Designing a minibinder for a sea squirt macro domain

A phenylalanine sits on a helix of the target, a macro domain-containing protein from Ciona savignyi, in a site that also takes in strands and loops. Every structure here is a model, and every outcome is calculated from such models rather than measured.

Target sequence: AVLNVYKDDITEHVCDAILNASNPELNLLPGGVSGSIQTKGGKSIQKEMHEITSKQGNLFAGDAVSTLSGSLHNCQVIIHAVGPRWHENSHSQNCKYLQSCISSAMEEAEKRKLSSVAIPAISCGVFGGQPGTCVPLIVETVLDYFKQHRGSSIVQV

Starting binder, 67 residues: SIFIIIDIYYDDKIIFSFEPSDDKTIEVSFKINGKDIKIIQDKDGKLYLYVDGKLVADDDGSVDIDN

Here is the predicted structure of the unmutated complex.
Amino acid sequence: AVLNVYKDDITEHVCDAILNASNPELNLLPGGVSGSIQTKGGKSIQKEMHEITSKQGNLFAGDAVSTLSGSLHNCQVIIHAVGPRWHENSHSQNCKYLQSCISSAMEEAEKRKLSSVAIPAISCGVFGGQPGTCVPLIVETVLDYFKQHRGSSIVQV
Amino acid sequence: SIFIIIDIYYDDKIIFSFEPSDDKTIEVSFKINGKDIKIIQDKDGKLYLYVDGKLVADDDGSVDIDN
Repeated sequence: AVLNVYKDDITEHVCDAILNASNPELNLLPGGVSGSIQTKGGKSIQKEMHEITSKQGNLFAGDAVSTLSGSLHNCQVIIHAVGPRWHENSHSQNCKYLQSCISSAMEEAEKRKLSSVAIPAISCGVFGGQPGTCVPLIVETVLDYFKQHRGSSIVQV
Repeated sequence: SIFIIIDIYYDDKIIFSFEPSDDKTIEVSFKINGKDIKIIQDKDGKLYLYVDGKLVADDDGSVDIDN
């Protein structure tokens, strides 16, 4: 395996899916990945997100759903993952919610038979998580997903 | 927006990212295939990549993590 580390714009990086750091209401807001999706992706993404909440209600921390990518040309799917707000729960529960939303996102990618996924630091920034906590949990959750789902169509980490 | 991107080419491609900081150090550490990976962004925005405690790249870098 090869590890590459560099700086780039995730909304310009070519892959099958990009994760959005979403709230439970599935509302695109300014800032971060969500703001870039809102600016570059057009109105169809939010419309599809609204259809989901109209049908099933708000999501919860630990959930993920997917939409098409609208006018984002670098990917075909956006996976809206709802991470915890770190001030709302215990540290242990926040870790479990973060792991859950990442596992749910990988399941969405598998249902759509995707071969690559771009994952931002879910729950960081305004959600209060720290990269030193969240990034290792995200990486480890993806690796554990592949150990448990051998023969999956999703790219093995 | 510019993110710090971590590409992992296991058999196919997984991409992780996080927002940089302009005025403080960010350190993330995790384990891949039994190797300890550490990525540091210093306050000037420079990236450092460590594998098993050894600096293998500064700024951008690539490393084979099977060896």

The binder's first strand pairs with target Val2 to Asp8, and its second with target Val117 to Ala121, near that phenylalanine, Phe146. Mutations are always in the binder, and each design is compared with the baseline, the best so far.

Q: Asp7 pairs with target Asn4 and bonds to Tyr6, while Asp12, Ile15 and Phe18 touch target Val155, His13 and Val135, respectively. Would Asp7 to Asn, Asp12 to Phe, Ile15 to Thr and Phe18 to Ile change binding?

A: Yes, it is predicted to strengthen, and this becomes the baseline. Phe12 packs against target Met106, Leu114, Val117 and Phe146, Thr15 hydrogen-bonds to target His13, and Ile18 reaches target Pro131. Covering greasy surface plausibly helps, though no single mutation can take the credit.

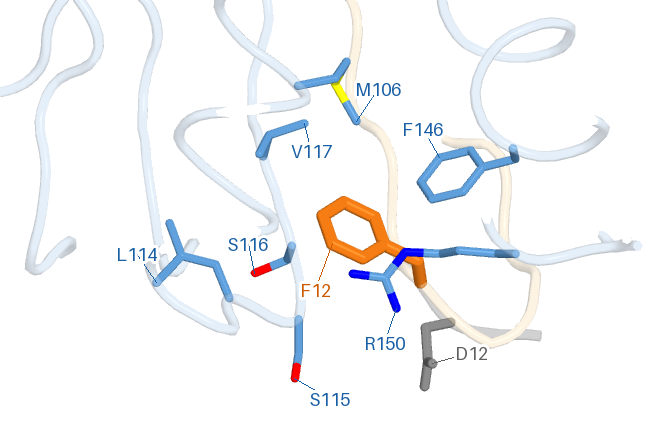
Asp12 to Phe near target Met106, Val117 and Phe146, with the old side chain gray, the new orange and target residues blue. These views use one predicted model apiece and draw its polar contacts as dashes; the description keeps to bonds found in a majority of the models.

Q: Ile5 lies against target Tyr6 and Asp8, Tyr9 pairs with target Val2, Ser17 touches target Ile10, and Glu19 grazes target Gly32. Are Ile5 to Lys, Tyr9 to Glu, Ser17 to Asp and Glu19 to Asp favourable?

A: No, the prediction is unfavourable. Lys5 and Glu9 bond to target His13 and Asn4, but binder Lys13 and Thr15 lose their bonds to that histidine. Asp17 leaves target Ile10, perhaps because charge suits it poorly.

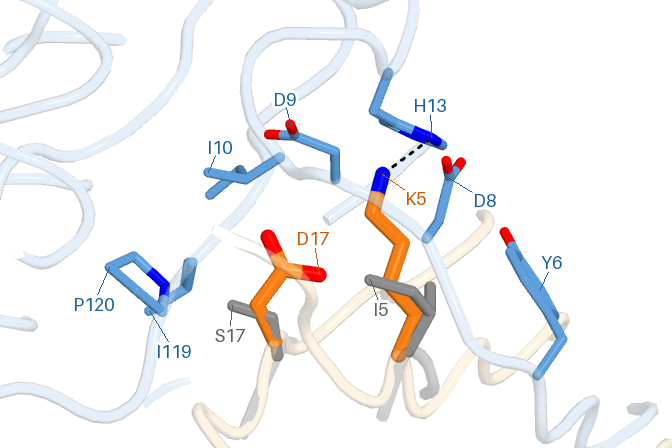
Ile5 to Lys and Ser17 to Asp near target Tyr6, Ile10 and His13.

Q: Ile4 brushes target Val5 and Tyr6, and Ile14 rests on target Val142 and Phe146. Do Ile4 to Val and Ile14 to Lys raise affinity?

A: No, predicted affinity falls sharply, and the model finds no reliable placement. Charge may be unwelcome on this patch as the strand now sits, but the mutations are not tested separately.

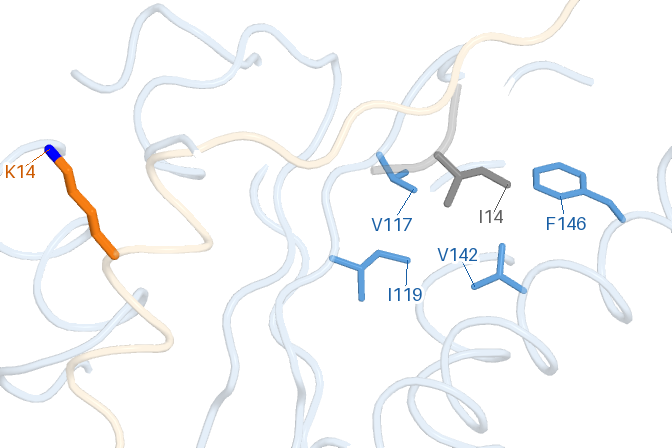
Ile14 to Lys, overlaid on the baseline pose, near target Val142 and Phe146.

Q: Lys13 bonds to target His13, and Phe16 packs among target Ile119, Ile138, Val139 and Val142. Do Lys13 to Leu and Phe16 to Tyr favour binding or disfavour it?

A: They strongly disfavour it in the prediction, leaving the pose uncertain. Leucine cannot make that side-chain bond, and tyrosine may push a hydroxyl into nonpolar surroundings.

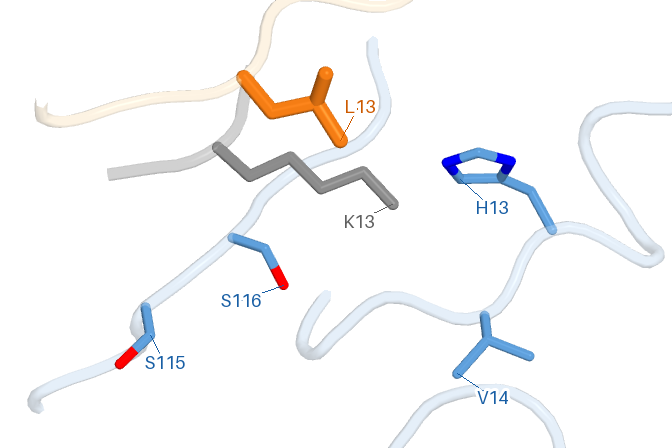
Lys13 to Leu, overlaid on the baseline pose, near target His13 and Ser116.

Q: Phe3 touches target Ile10 and Val33, Tyr9 pairs with target Val2, and Phe12 and Ile14 share target Phe146. How would binding shift with Phe3 to Trp, Tyr9 to His, Phe12 to Leu and Ile14 to Glu?

A: It is expected to weaken greatly, with no dependable pose. Three hydrophobic contacts change together, so the cause is unclear.

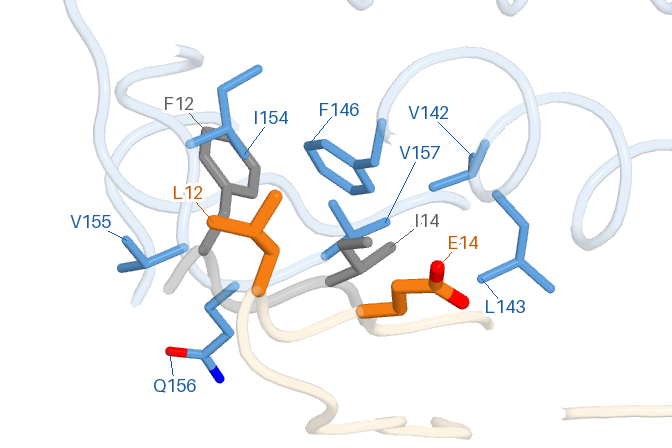
Phe12 to Leu and Ile14 to Glu near target Val142, Leu143 and Phe146.

Q: Ile4 skims the target's first strand, Ile14 meets target Val142 and Phe146, and Ile26 has no lasting contact. Is combining Ile4 to Val, Ile14 to Lys and Ile26 to Phe a downgrade?

A: Yes, a large predicted downgrade, without a trustworthy pose. Adding Phe26 does not rescue the pair tried earlier.

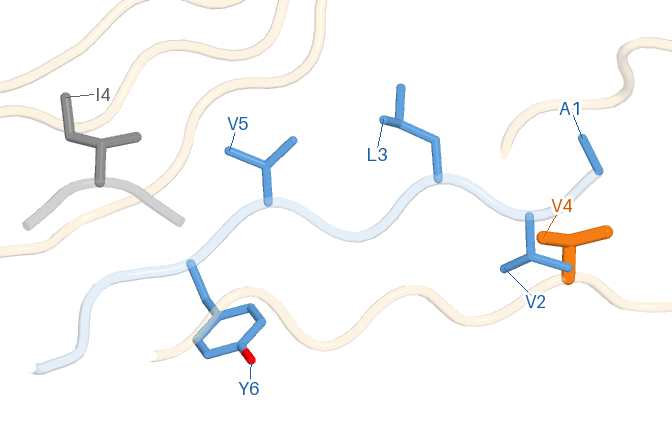
Ile4 to Val, overlaid on the baseline pose, near target Val5 and Tyr6.

Q: Phe12 covers target Met106 and Phe146, Thr15 bonds to target His13, and Ser17 touches target Ile10. Would Phe12 to Asn, Thr15 to Ile and Ser17 to Asp alter binding?

A: Yes, modelled binding is far weaker and the placement doubtful. Small, polar asparagine probably cannot replace the ring's packing, and isoleucine lacks threonine's hydroxyl.

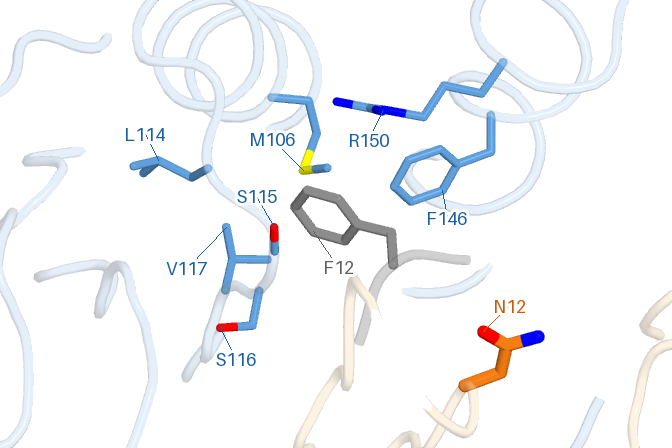
Phe12 to Asn, overlaid on the baseline pose, near target Met106, Val117 and Phe146.

Q: Lys13 and Gln41 hydrogen-bond to target His13 and Lys7, respectively. Could you say whether Lys13 to Tyr and Gln41 to Glu are favourable?

A: They are predicted to be very unfavourable, and no pose is convincing. Glutamate beside lysine looks attractive, so a bulky residue in the loop at 13 may be the problem.

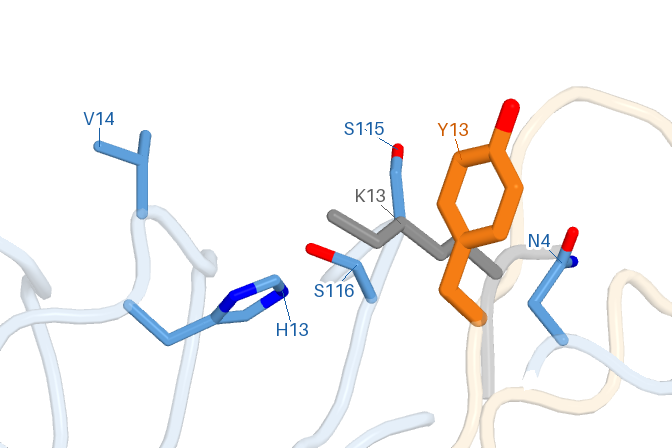
Lys13 to Tyr near target His13, Ser115 and Ser116.

Q: Tyr9 pairs with target Val2, and Phe12 packs on target Met106, Val117 and Phe146. Do Tyr9 to Trp and Phe12 to Ile gain affinity?

A: No, computed affinity drops, and the binder shifts. Trp9 moves to target Ser115 and Val157, while Ile12 takes over the pairing with target Val2. Binder Phe3 and Ile5 lose their backbone bonds to target Asp8 and Tyr6, suggesting a slipped strand.

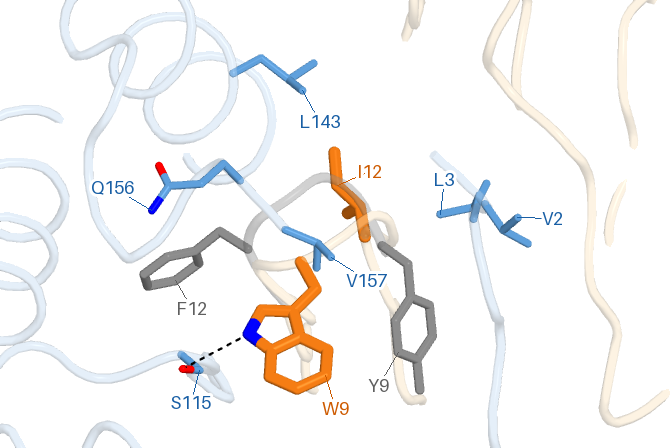
Tyr9 to Trp and Phe12 to Ile, overlaid in the new pose, near target Val2, Leu143 and Val157.

Q: Phe3 contacts target Ile10 and Val33, Glu19 grazes target Gly32, and Ile32 touches target Leu143. Do Phe3 to Ile, Glu19 to Thr and Ile32 to Phe help or hinder binding?

A: They hinder it, the model predicts. Phe32 adds target Ala1, but Ile3 leaves the ring's partners and pairs with target Tyr6 instead of Asp8. Binder Asn7 and Tyr9 lose their pairing too, so Phe3 may anchor this strand.

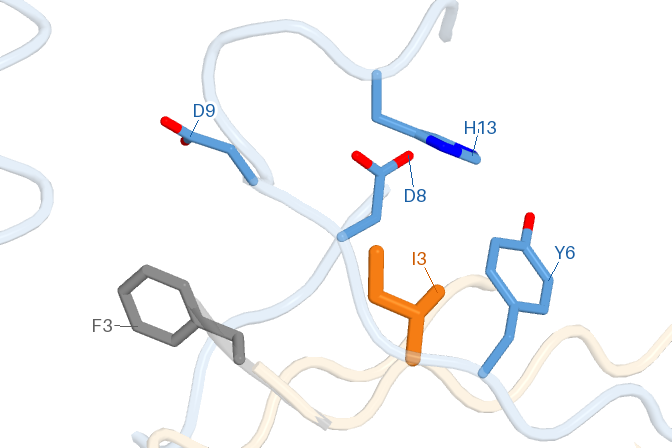
Phe3 to Ile, overlaid in the new pose, near target Tyr6 and Asp8.

Q: Phe3, Ile5 and Asn7 pair with target Asp8, Tyr6 and Asn4, and Phe12 touches target Phe146. What happens with Phe3 to Arg, Ile5 to Lys, Asn7 to His and Phe12 to Ile?

A: Binding is expected to weaken severely, with no settled pose. Losing two packed rings while adding two charges is a plausible cause.

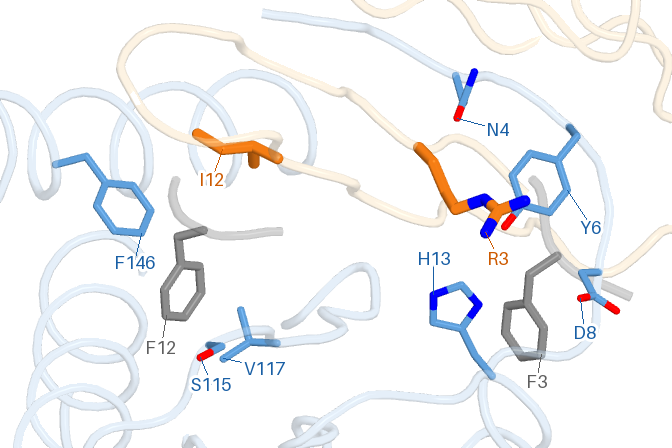
Phe3 to Arg and Phe12 to Ile, overlaid on the baseline pose, near target Asp8, Val117 and Phe146.

Q: Ile6 lightly touches target Leu3, Asn4 and Val135, and the Gly45 backbone bonds to target Lys7. Should Ile6 to Lys with Gly45 to Ala count as a downgrade?

A: Yes, a predicted downgrade, with an uncertain pose. Lysine may bring charge into a greasy spot, or alanine may strain the backbone.

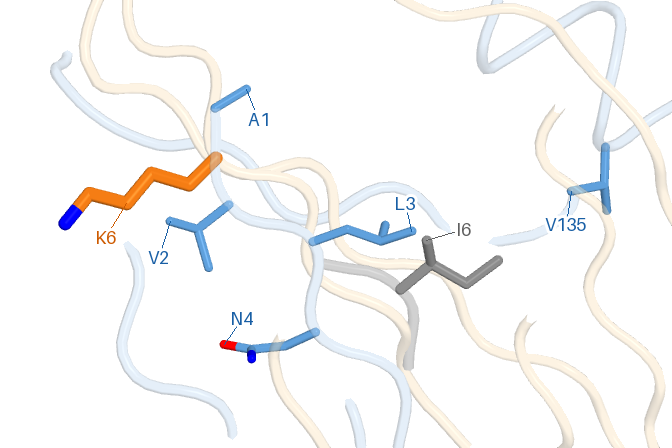
Ile6 to Lys, overlaid on the baseline pose, near target Leu3 and Val135.

Q: Phe12 lies against target Met106 and Phe146, and Ser17 pairs with target Ile119 and Ala121. Would Phe12 to Asn and Ser17 to Pro make a difference?

A: Yes, predicted binding is much weaker, without a credible pose. The ring is gone, and proline lacks the amide hydrogen that this pairing probably needs.

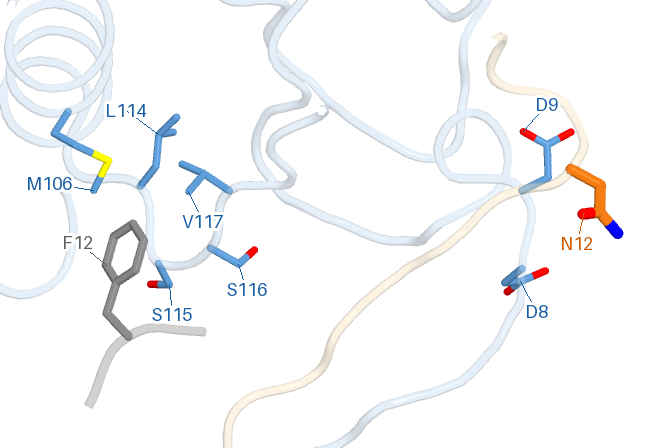
Phe12 to Asn, overlaid on the baseline pose, near target Met106, Leu114 and Val117.

Q: Lys13 bonds to target His13, Ser115 and Val117, Glu19 grazes target Gly32, and Pro20 has no steady partner. Are Lys13 to Gly, Glu19 to Val and Pro20 to Ile favourable?

A: Yes, highly favourable in the prediction, giving a new baseline. Gly13 and Ile20 make only glancing contacts, but Val19 packs on target Ile10 and Ile119 and pairs with target Ile119 and Ala121, as Ser17 did. The strand appears to slide by two residues, perhaps helped by a flexible glycine and the removal of proline.

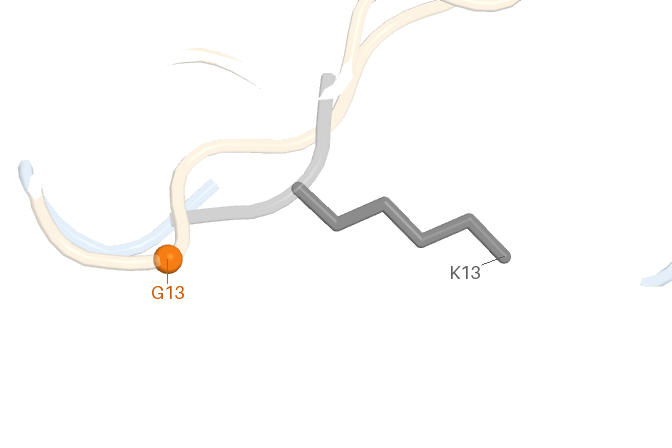
Lys13 to Gly, overlaid in the new pose, with no target residue near enough to draw.

Q: Ile5 touches target Tyr6, Asp8 and His13, Phe30 covers target Val135, Pro136 and Val139, and Ile32 brushes target Leu143. Do Ile5 to Val, Phe30 to Ile and Ile32 to Val improve affinity?

A: No, modelled affinity falls steeply. Val5 loses target His13, yet Ile30 keeps the ring's partners and Val32 packs on target Leu143. Smaller side chains may fit more loosely, but the contacts hardly explain so large a drop.

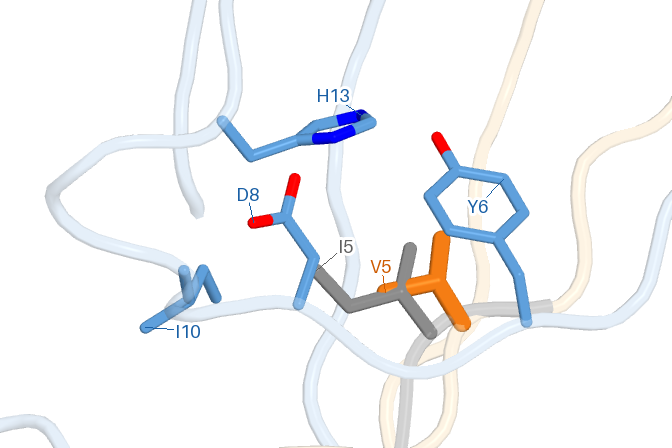
Ile5 to Val near target Tyr6, Asp8 and His13.

Q: Ile8 skims target Val2 and Leu3, Ile14 touches target Phe146, and Val28 meets target Pro131 and Val135. Do Ile8 to Trp, Ile14 to Leu and Val28 to Arg favour binding?

A: They are predicted to disfavour it heavily, and the placement is unreliable. Tryptophan may crowd the interface, and arginine seems ill suited to its nonpolar neighbours.

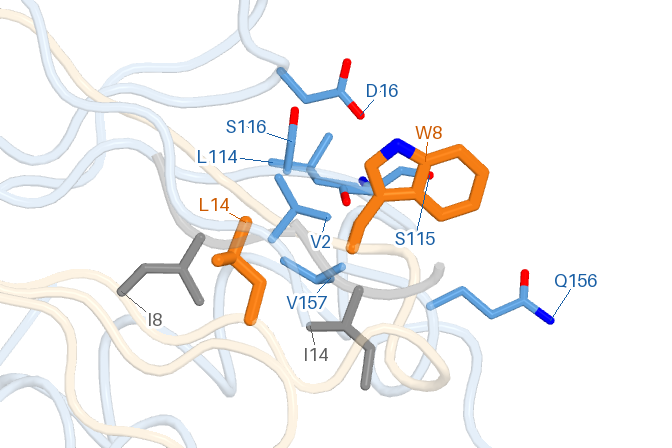
Ile8 to Trp and Ile14 to Leu, overlaid on the baseline pose, near target Val2, Ser115 and Val157.

Q: Tyr10 touches target Leu143, Asp11 grazes target Ala1, and Phe16 packs on target Val139, Val142 and Leu143. How would binding respond to Tyr10 to His, Asp11 to Glu and Phe16 to Tyr?

A: It would likely weaken greatly, the model giving no firm pose. Both designs with Tyr16 fare badly, hinting that this helix face dislikes a hydroxyl, though neither isolates it.

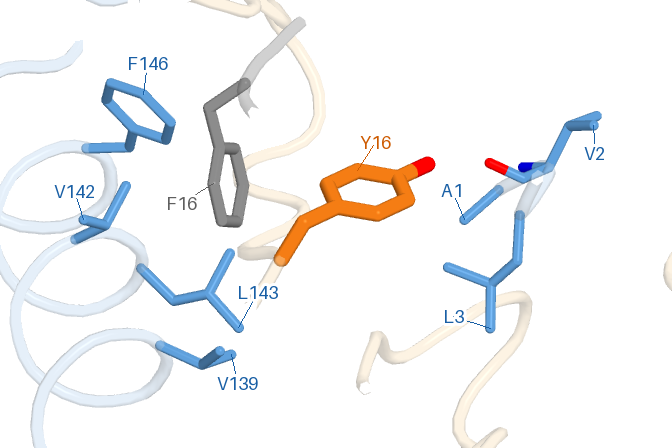
Phe16 to Tyr, overlaid on the baseline pose, near target Val139, Val142 and Leu143.

Q: Tyr9 pairs with and packs on target Val2, and Ile14 rests on target Phe146. Is Tyr9 to Glu with Ile14 to Lys a downgrade?

A: No, a predicted upgrade, and the new baseline. Glu9 keeps its predecessor's contacts and bonds to target Asn4, Lys14 still packs on target Phe146, and binder Thr15 pairs with target Ser115 and Val117. Both mutations appeared earlier in losing designs, so context matters. The shifted strand may now leave lysine's charge in water.

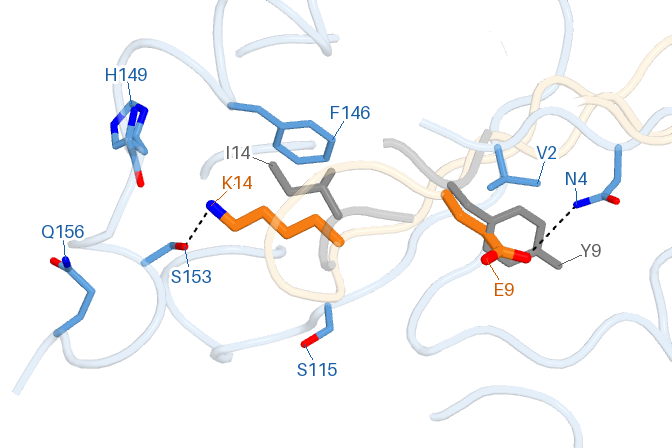
Tyr9 to Glu and Ile14 to Lys near target Val2, Asn4 and Phe146.

Q: Ile5 packs on target Tyr6, Glu9 contacts target Val2 and Asn4, and Ile65 touches target Ala1. Would Ile5 to Val, Glu9 to Asp and Ile65 to Val change binding?

A: Yes, it is predicted to weaken. Both valines keep their contacts, but Asp9 retains only the backbone pairing, probably being too short to reach target Asn4.

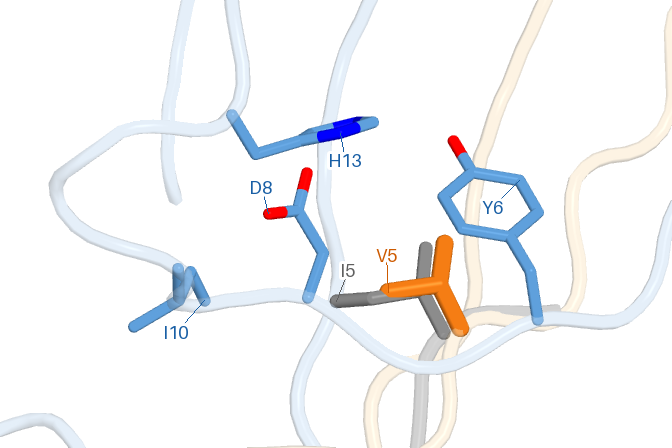
Ile5 to Val near target Tyr6 and Asp8.

The best design overall is the one completed by Tyr9 to Glu and Ile14 to Lys. It is predicted to bind far better than the start, with a confidently modelled interface.

Final binder: SIFIIINIEYDFGKTFSIVISDDKTIEVSFKINGKDIKIIQDKDGKLYLYVDGKLVADDDGSVDIDN

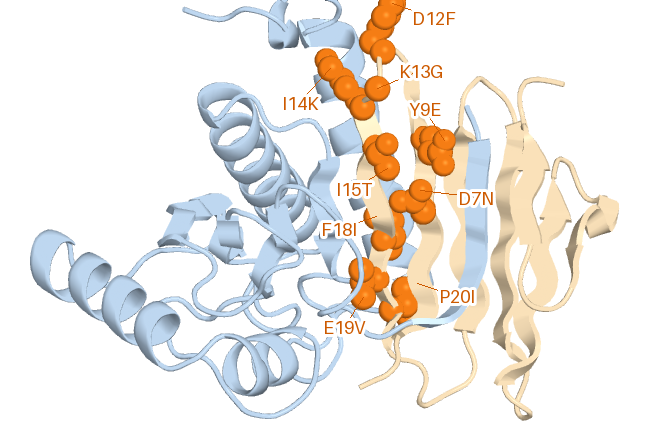
The final complex, with the target pale blue, the binder pale orange and side chains that differ from the start as orange spheres.

The predictions favour a binder that pairs strands with target Val2 to Asp8 and Ser115 to Ala121, then covers the nearby greasy surfaces. They favour binder Phe3 and Val19 against target Ile10, Ile5 on target Tyr6, and Tyr10, Phe16, Ile18, Val28 and Phe30 along the target helix from Pro131 to Phe146. Binder Phe12, now against target Arg150, and a small Gly13 suit the loop, while Glu9 and Lys14 offer long, charged side chains that can also pack.

Although mutations are never tested alone, the predictions argue against shrinking the packed side chains, adding a hydroxyl at binder position 16, putting charge at 6 or 28, and placing proline in a pairing strand.